The target is a DUF4180 domain-containing protein from a Spirochaetota bacterium.

Target sequence: MQFEKRDSPVGTVAVVTMLTNRIEDTGDFLDVLASGASDALVLKVEHLNPAFFDLKTGIAGDMLQKVSTYGKRLLIVGDFDDVESEALRDFIRESNRTGRGVFSNSLETGIAALR

Starting binder sequence: MSEEEELLEIAAMLMYKKAVAEGDIDPENDISPEEFVERFIKMAGAFFDPIDLLKTFSGADFKDMEEAKKFAKEKREELRKEKEEEEQ

All structures and binding effects described here are computed, not measured.

## Step 1: positions 22 and 57

Introducing E to K at position 22 and F to H at position 57 sharply lowers the binder's predicted affinity. In the parent, the best design so far, E22 in helix 1 hydrogen-bonds to the backbone of target E86 and A87, while F57 in helix 3 rests against target D90 and F91. Lysine cannot accept those bonds and histidine is more polar than phenylalanine, but the variant has no reliable pose to show which matters.

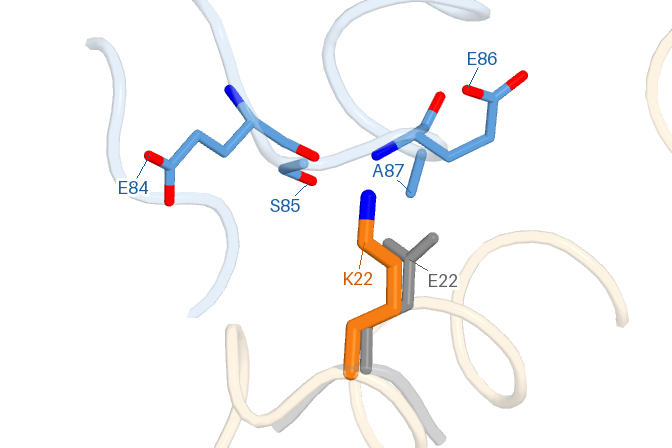
E to K at position 22, overlaid on the parent's pose near target E84, S85, E86 and A87, with the old side chain gray, the new orange and the target blue. Throughout, dashed lines are the polar contacts of just the one model drawn; the text goes by what most predictions agree on, which may be fewer bonds.

## Step 2: positions 18, 39 and 40

For K to L at position 18, R to W at position 39 and F to Y at position 40, the prediction is a steep decline from the parent. The edits remove binder K18's salt bridge with target D90, replace an arginine that bonds to the backbone of target T57 and G58, and add a hydroxyl to a ring touching target F91. Any could be costly, and the variant's placement is uncertain.

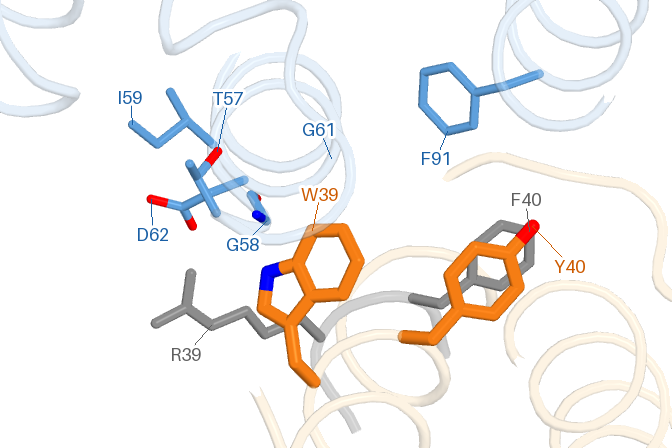
R to W at position 39 and F to Y at position 40, with target T57, G58, D62 and F91.

## Step 3: positions 15 and 31

With M to F at position 15 and I to Q at position 31, predicted affinity rises greatly. In helix 1, F15 keeps methionine's contacts with target L55 and F91 and adds A87, plausibly covering this nonpolar patch better. In the loop, Q31 gives up isoleucine's packing on target K56 but still bonds to its backbone. Binder E22 also gains a hydrogen bond to target S85. The edits' shares cannot be separated, and both pass into the new parent.

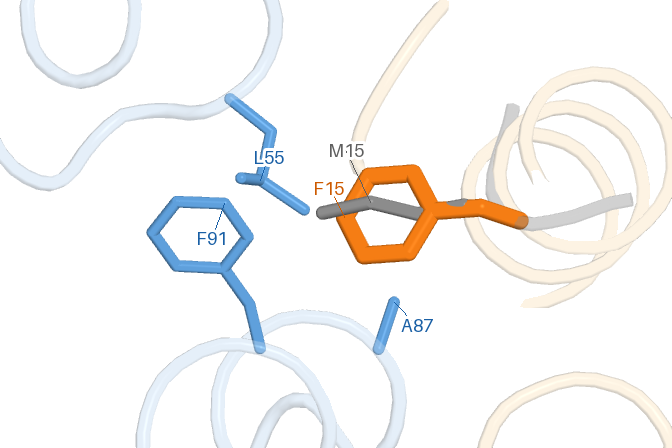
M to F at position 15, with target L55, A87 and F91.

## Step 4: position 19

The variant with A to G at position 19 is predicted to bind far less favorably than the parent. Binder A19 only grazes target L55 and A87, and glycine retains just the A87 contact. So small a change hardly explains the loss; glycine's flexibility may also loosen helix 1.

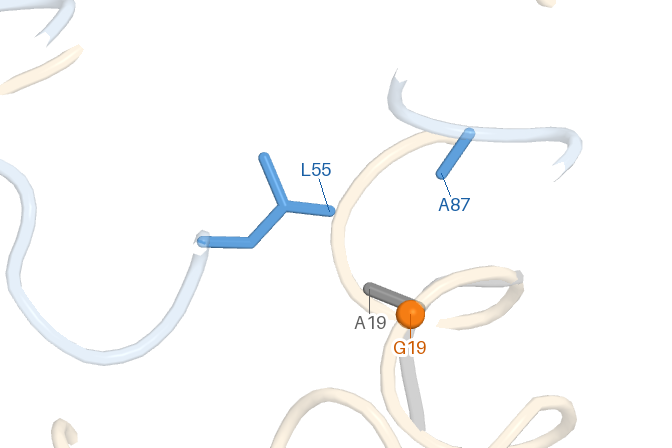
A to G at position 19, with target L55 and A87.

## Step 5: positions 10, 47 and 75

Introducing I to A at position 10, F to I at position 47 and K to R at position 75 raises predicted affinity. Only position 47, in helix 2, has lasting target contacts. Isoleucine keeps the packing on target L64 and the backbone bond to R100, while trading packing on R100 and G101 for Q65. Elsewhere, binder T56 gains a backbone bond to target R93, and binder F40 leaves target F91. No edit can be credited alone, and all three carry forward.

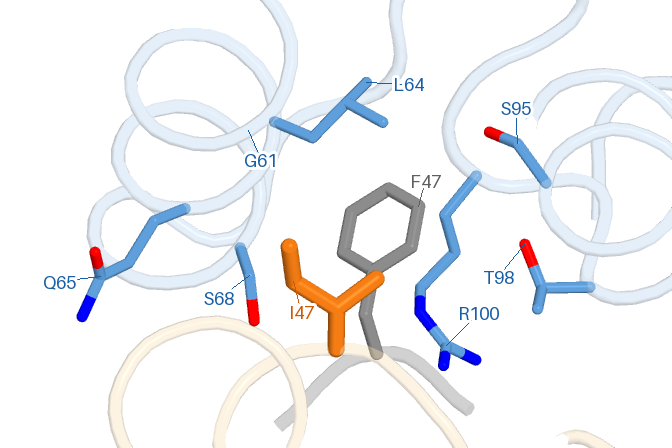
F to I at position 47, with target L64, Q65, S68 and R100.

## Step 6: positions 18, 43 and 56

For K to V at position 18, M to Y at position 43 and T to N at position 56, the model gives a large decline. In the parent, K18 pairs with target D90, M43 lies against target G61 and F91, and T56 hydrogen-bonds to target E94. Lost charge, added bulk or altered bonding could each contribute, but no dependable pose emerges.

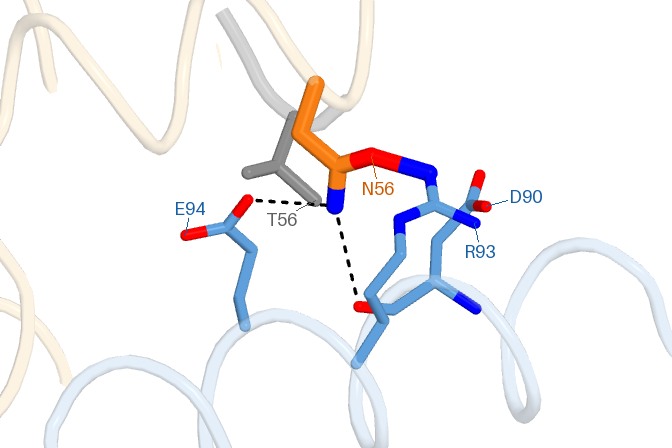
T to N at position 56, with target D90, R93 and E94.

## Step 7: position 42

With K to L at position 42, predicted affinity stays about where it was. Both side chains merely brush target Q65, so the charge appears dispensable. Binder T56's backbone bond to target R93 disappears without evident cost. The parent keeps its lysine.

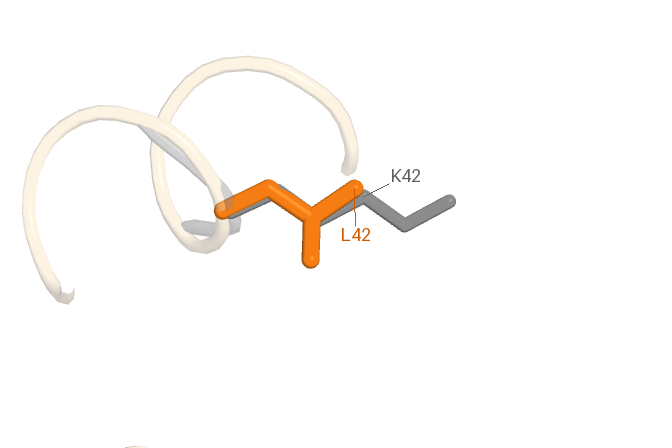
K to L at position 42, with no target residue close enough to draw.

## Step 8: position 19

In the modelled complex, the variant with A to L at position 19 is predicted to bind less favorably than the parent. Leucine packs more fully on target L55 and A87, yet binder D24 loses target L55 and S85, and binder F57 loses target F91. The larger side chain seems to gain contact at its neighbors' expense.

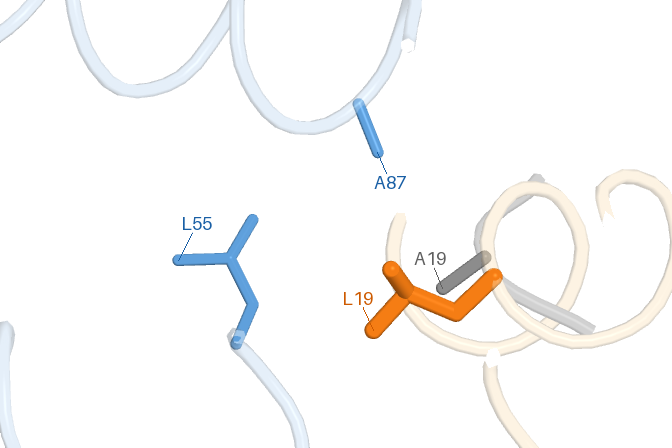
A to L at position 19, with target L55 and A87.

## Step 9: position 18

Introducing K to N at position 18 lowers predicted affinity. Lysine lies along target E86 and A87 and forms a salt bridge with D90, whereas the short, neutral asparagine scarcely reaches them. Binder F57 also loses target F91. This acidic patch probably favors a long, positive side chain.

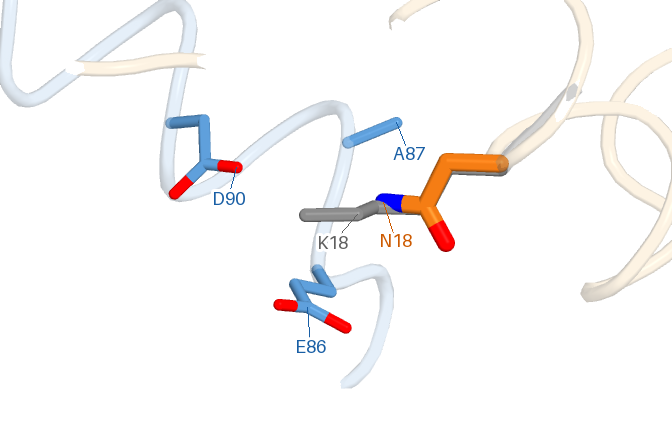
K to N at position 18, with target E86, A87 and D90.

## Step 10: position 21

For A to E at position 21, the prediction shows no real departure from the parent. Neither residue makes sustained target contact, which likely explains why this helix 1 site tolerates a charge. The edit is not kept.

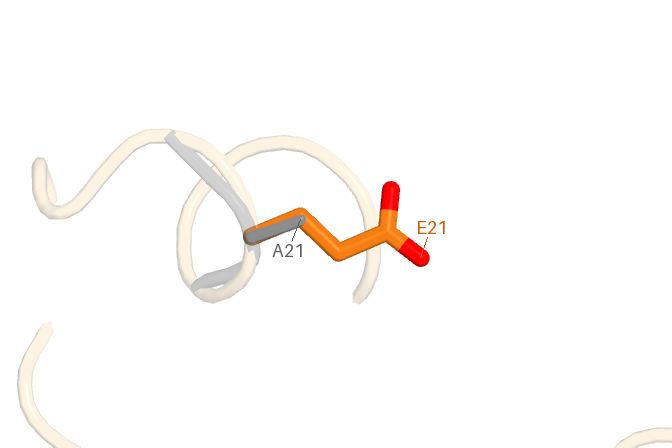
A to E at position 21, with no target residue within drawing range.

## Step 11: positions 24, 48 and 52

With D to E at position 24, F to L at position 48 and D to E at position 52, predicted affinity falls steeply. Binder E24 loses the hydrogen bond to target S85 and approaches the like charge of target D54. Binder L48 keeps target F91, E94 and S95 but misses T98, and binder E52 loses the salt bridge with target R97. New bonds from binder Q31 and I47 evidently fail to compensate. Even conservative edits can spoil a fit, though the blame here cannot be divided.

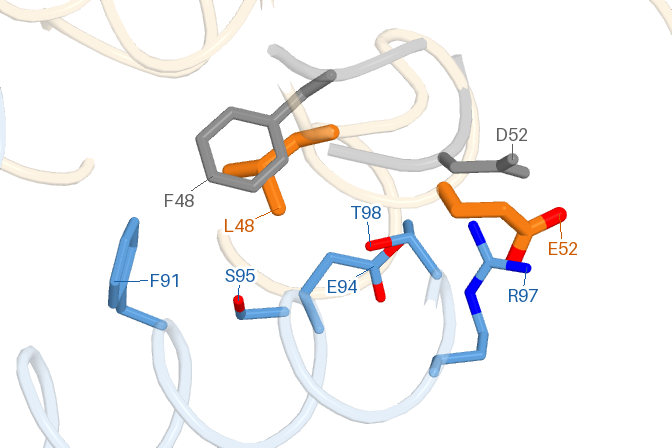
F to L at position 48 and D to E at position 52, with target F91, E94, S95, R97 and T98.

## Step 12: position 43

The variant with M to S at position 43 is expected to bind much less favorably than the parent. Methionine reaches from helix 2 to target G61 and F91, while serine touches only G61. Binder F57 also loses target F91, and binder A46 loses its backbone bond to target S68. A small polar residue probably leaves this space underfilled.

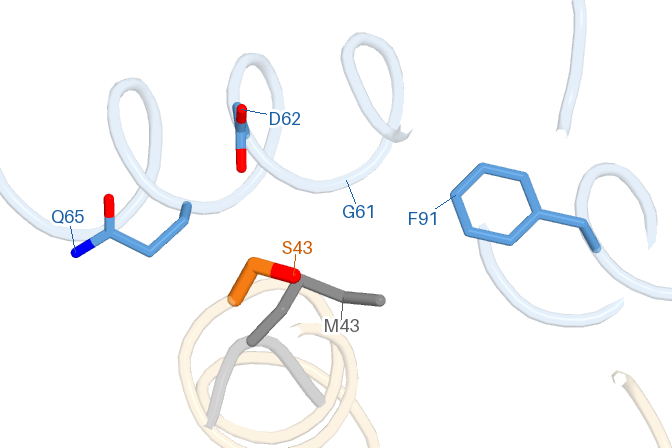
M to S at position 43, with target G61, D62, Q65 and F91.

## Step 13: position 33

Introducing P to E at position 33 raises predicted affinity. Neither residue, in helix 2, holds a contact with the target, so the contacts do not explain the gain. An effect on the binder's own shape is possible. This variant becomes the parent.

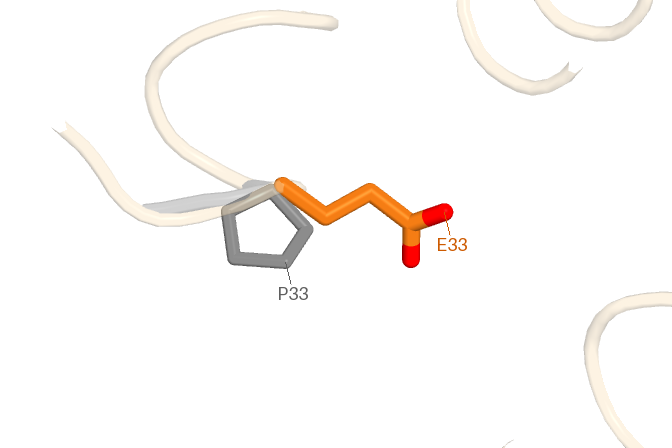
P to E at position 33, with no target residue near enough to show.

## Step 14: position 46

For A to T at position 46, computed affinity is essentially unchanged. Threonine replaces alanine's packing on target Q65 with a hydrogen bond and keeps the backbone bond to target S68. The new bond may only repay the cost of displacing water. Alanine stays.

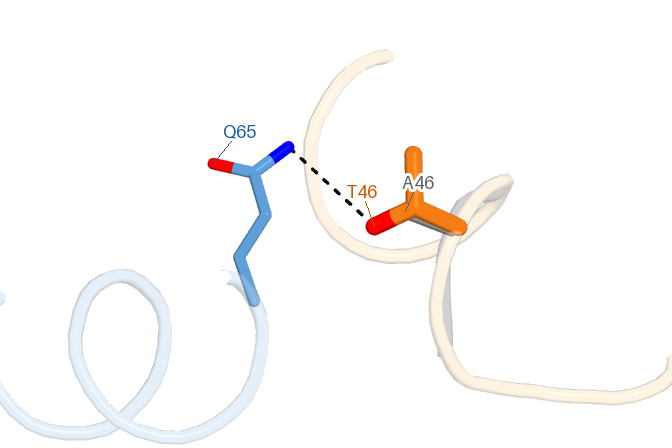
A to T at position 46, with target Q65.

## Step 15: positions 22, 39 and 43

With E to Y at position 22, R to F at position 39 and M to T at position 43, predicted affinity drops sharply. Binder Y22 bonds to the backbone of target E84, abandoning glutamate's bonds to S85, E86 and A87. Binder F39 touches target G58 but loses arginine's bond to T57 and salt bridge with D62. Binder T43 lies against target G61 and D62. The lost polar contacts are a plausible cause, though no edit is isolated.

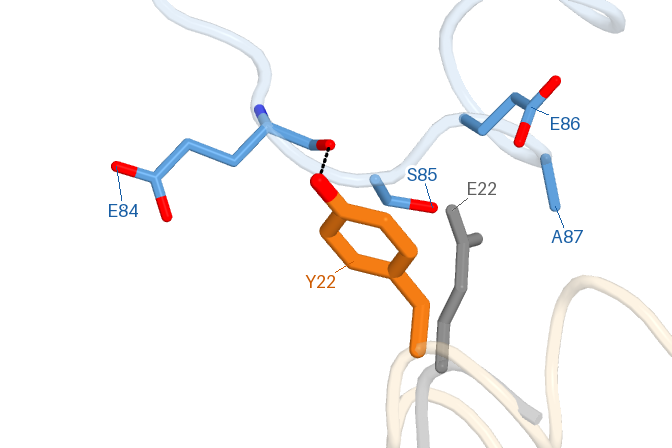
E to Y at position 22, with target E84, S85, E86 and A87.

## Step 16: positions 18, 22 and 53

The variant with K to H at position 18, E to M at position 22 and L to K at position 53 is predicted to bind far less favorably than the parent. In the parent, K18 pairs with target E86 and D90, E22 bonds to target S85 through A87, and L53 leans on target E94. Histidine and methionine seem poor substitutes for those polar contacts, but without a trustworthy pose the cause stays open.

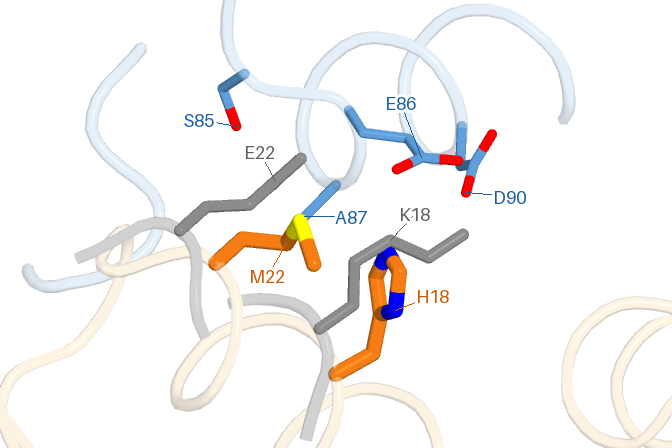
K to H at position 18 and E to M at position 22, with target S85, E86, A87 and D90.

## Step 17: position 19

Introducing A to E at position 19 greatly lowers predicted affinity. The variant has no well-defined pose, but glutamate would put bulk and charge beside nonpolar target L55 and A87. Since glycine and leucine also fare worse, the site appears to suit a small, nonpolar, helix-favoring residue.

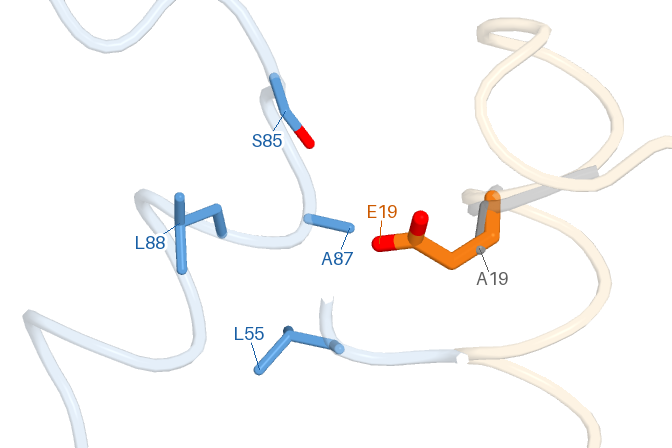
A to E at position 19, with target L55, S85, A87 and L88.

## What the predictions favor

The best design comes from step 13 and carries the edits of steps 3 and 5 as well. It is predicted to bind far better than the start, with a confidently modelled interface.

Final binder sequence: MSEEEELLEAAAMLFYKKAVAEGDIDPENDQSEEEFVERFIKMAGAIFDPIDLLKTFSGADFKDMEEAKKFAKERREELRKEKEEEEQ

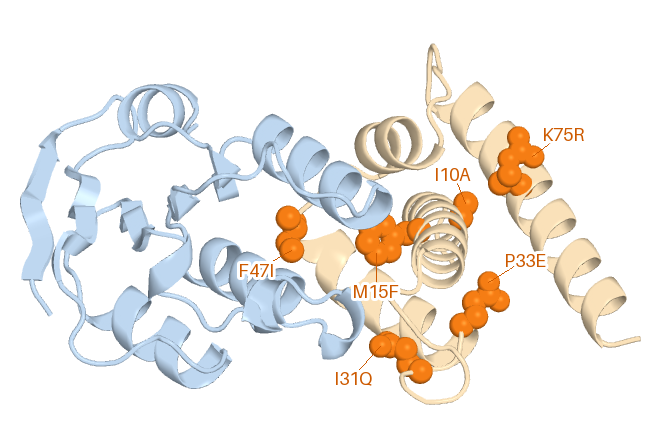
The final complex, with the target pale blue, the binder pale orange and side chains that differ from the start as orange spheres.

The predictions favor nonpolar cover over target L55, A87 and F91, with binder F15, F48 and F57 converging on F91 and binder I47 against target L64 and Q65. Single edits support a small alanine at binder position 19, a long methionine at 43 and a lysine at 18, facing target E86 and D90.

Around this core, the favored design uses binder E22 and D24 to bond to target S85, Q31 to the backbone of target K56, and T56 to target E94. Binder R39 pairs with target D62, and binder D52 with target R97. These preferences, like those for the rings and I47, rest on combined edits and are less certain.

Binder positions 21, 42 and 46 tolerate the edits tried, and glutamate is favored over proline at 33. The predictions argue against glycine, bulk or charge at 19, shortening 18 or 43, and trading the polar anchors for hydrophobic side chains.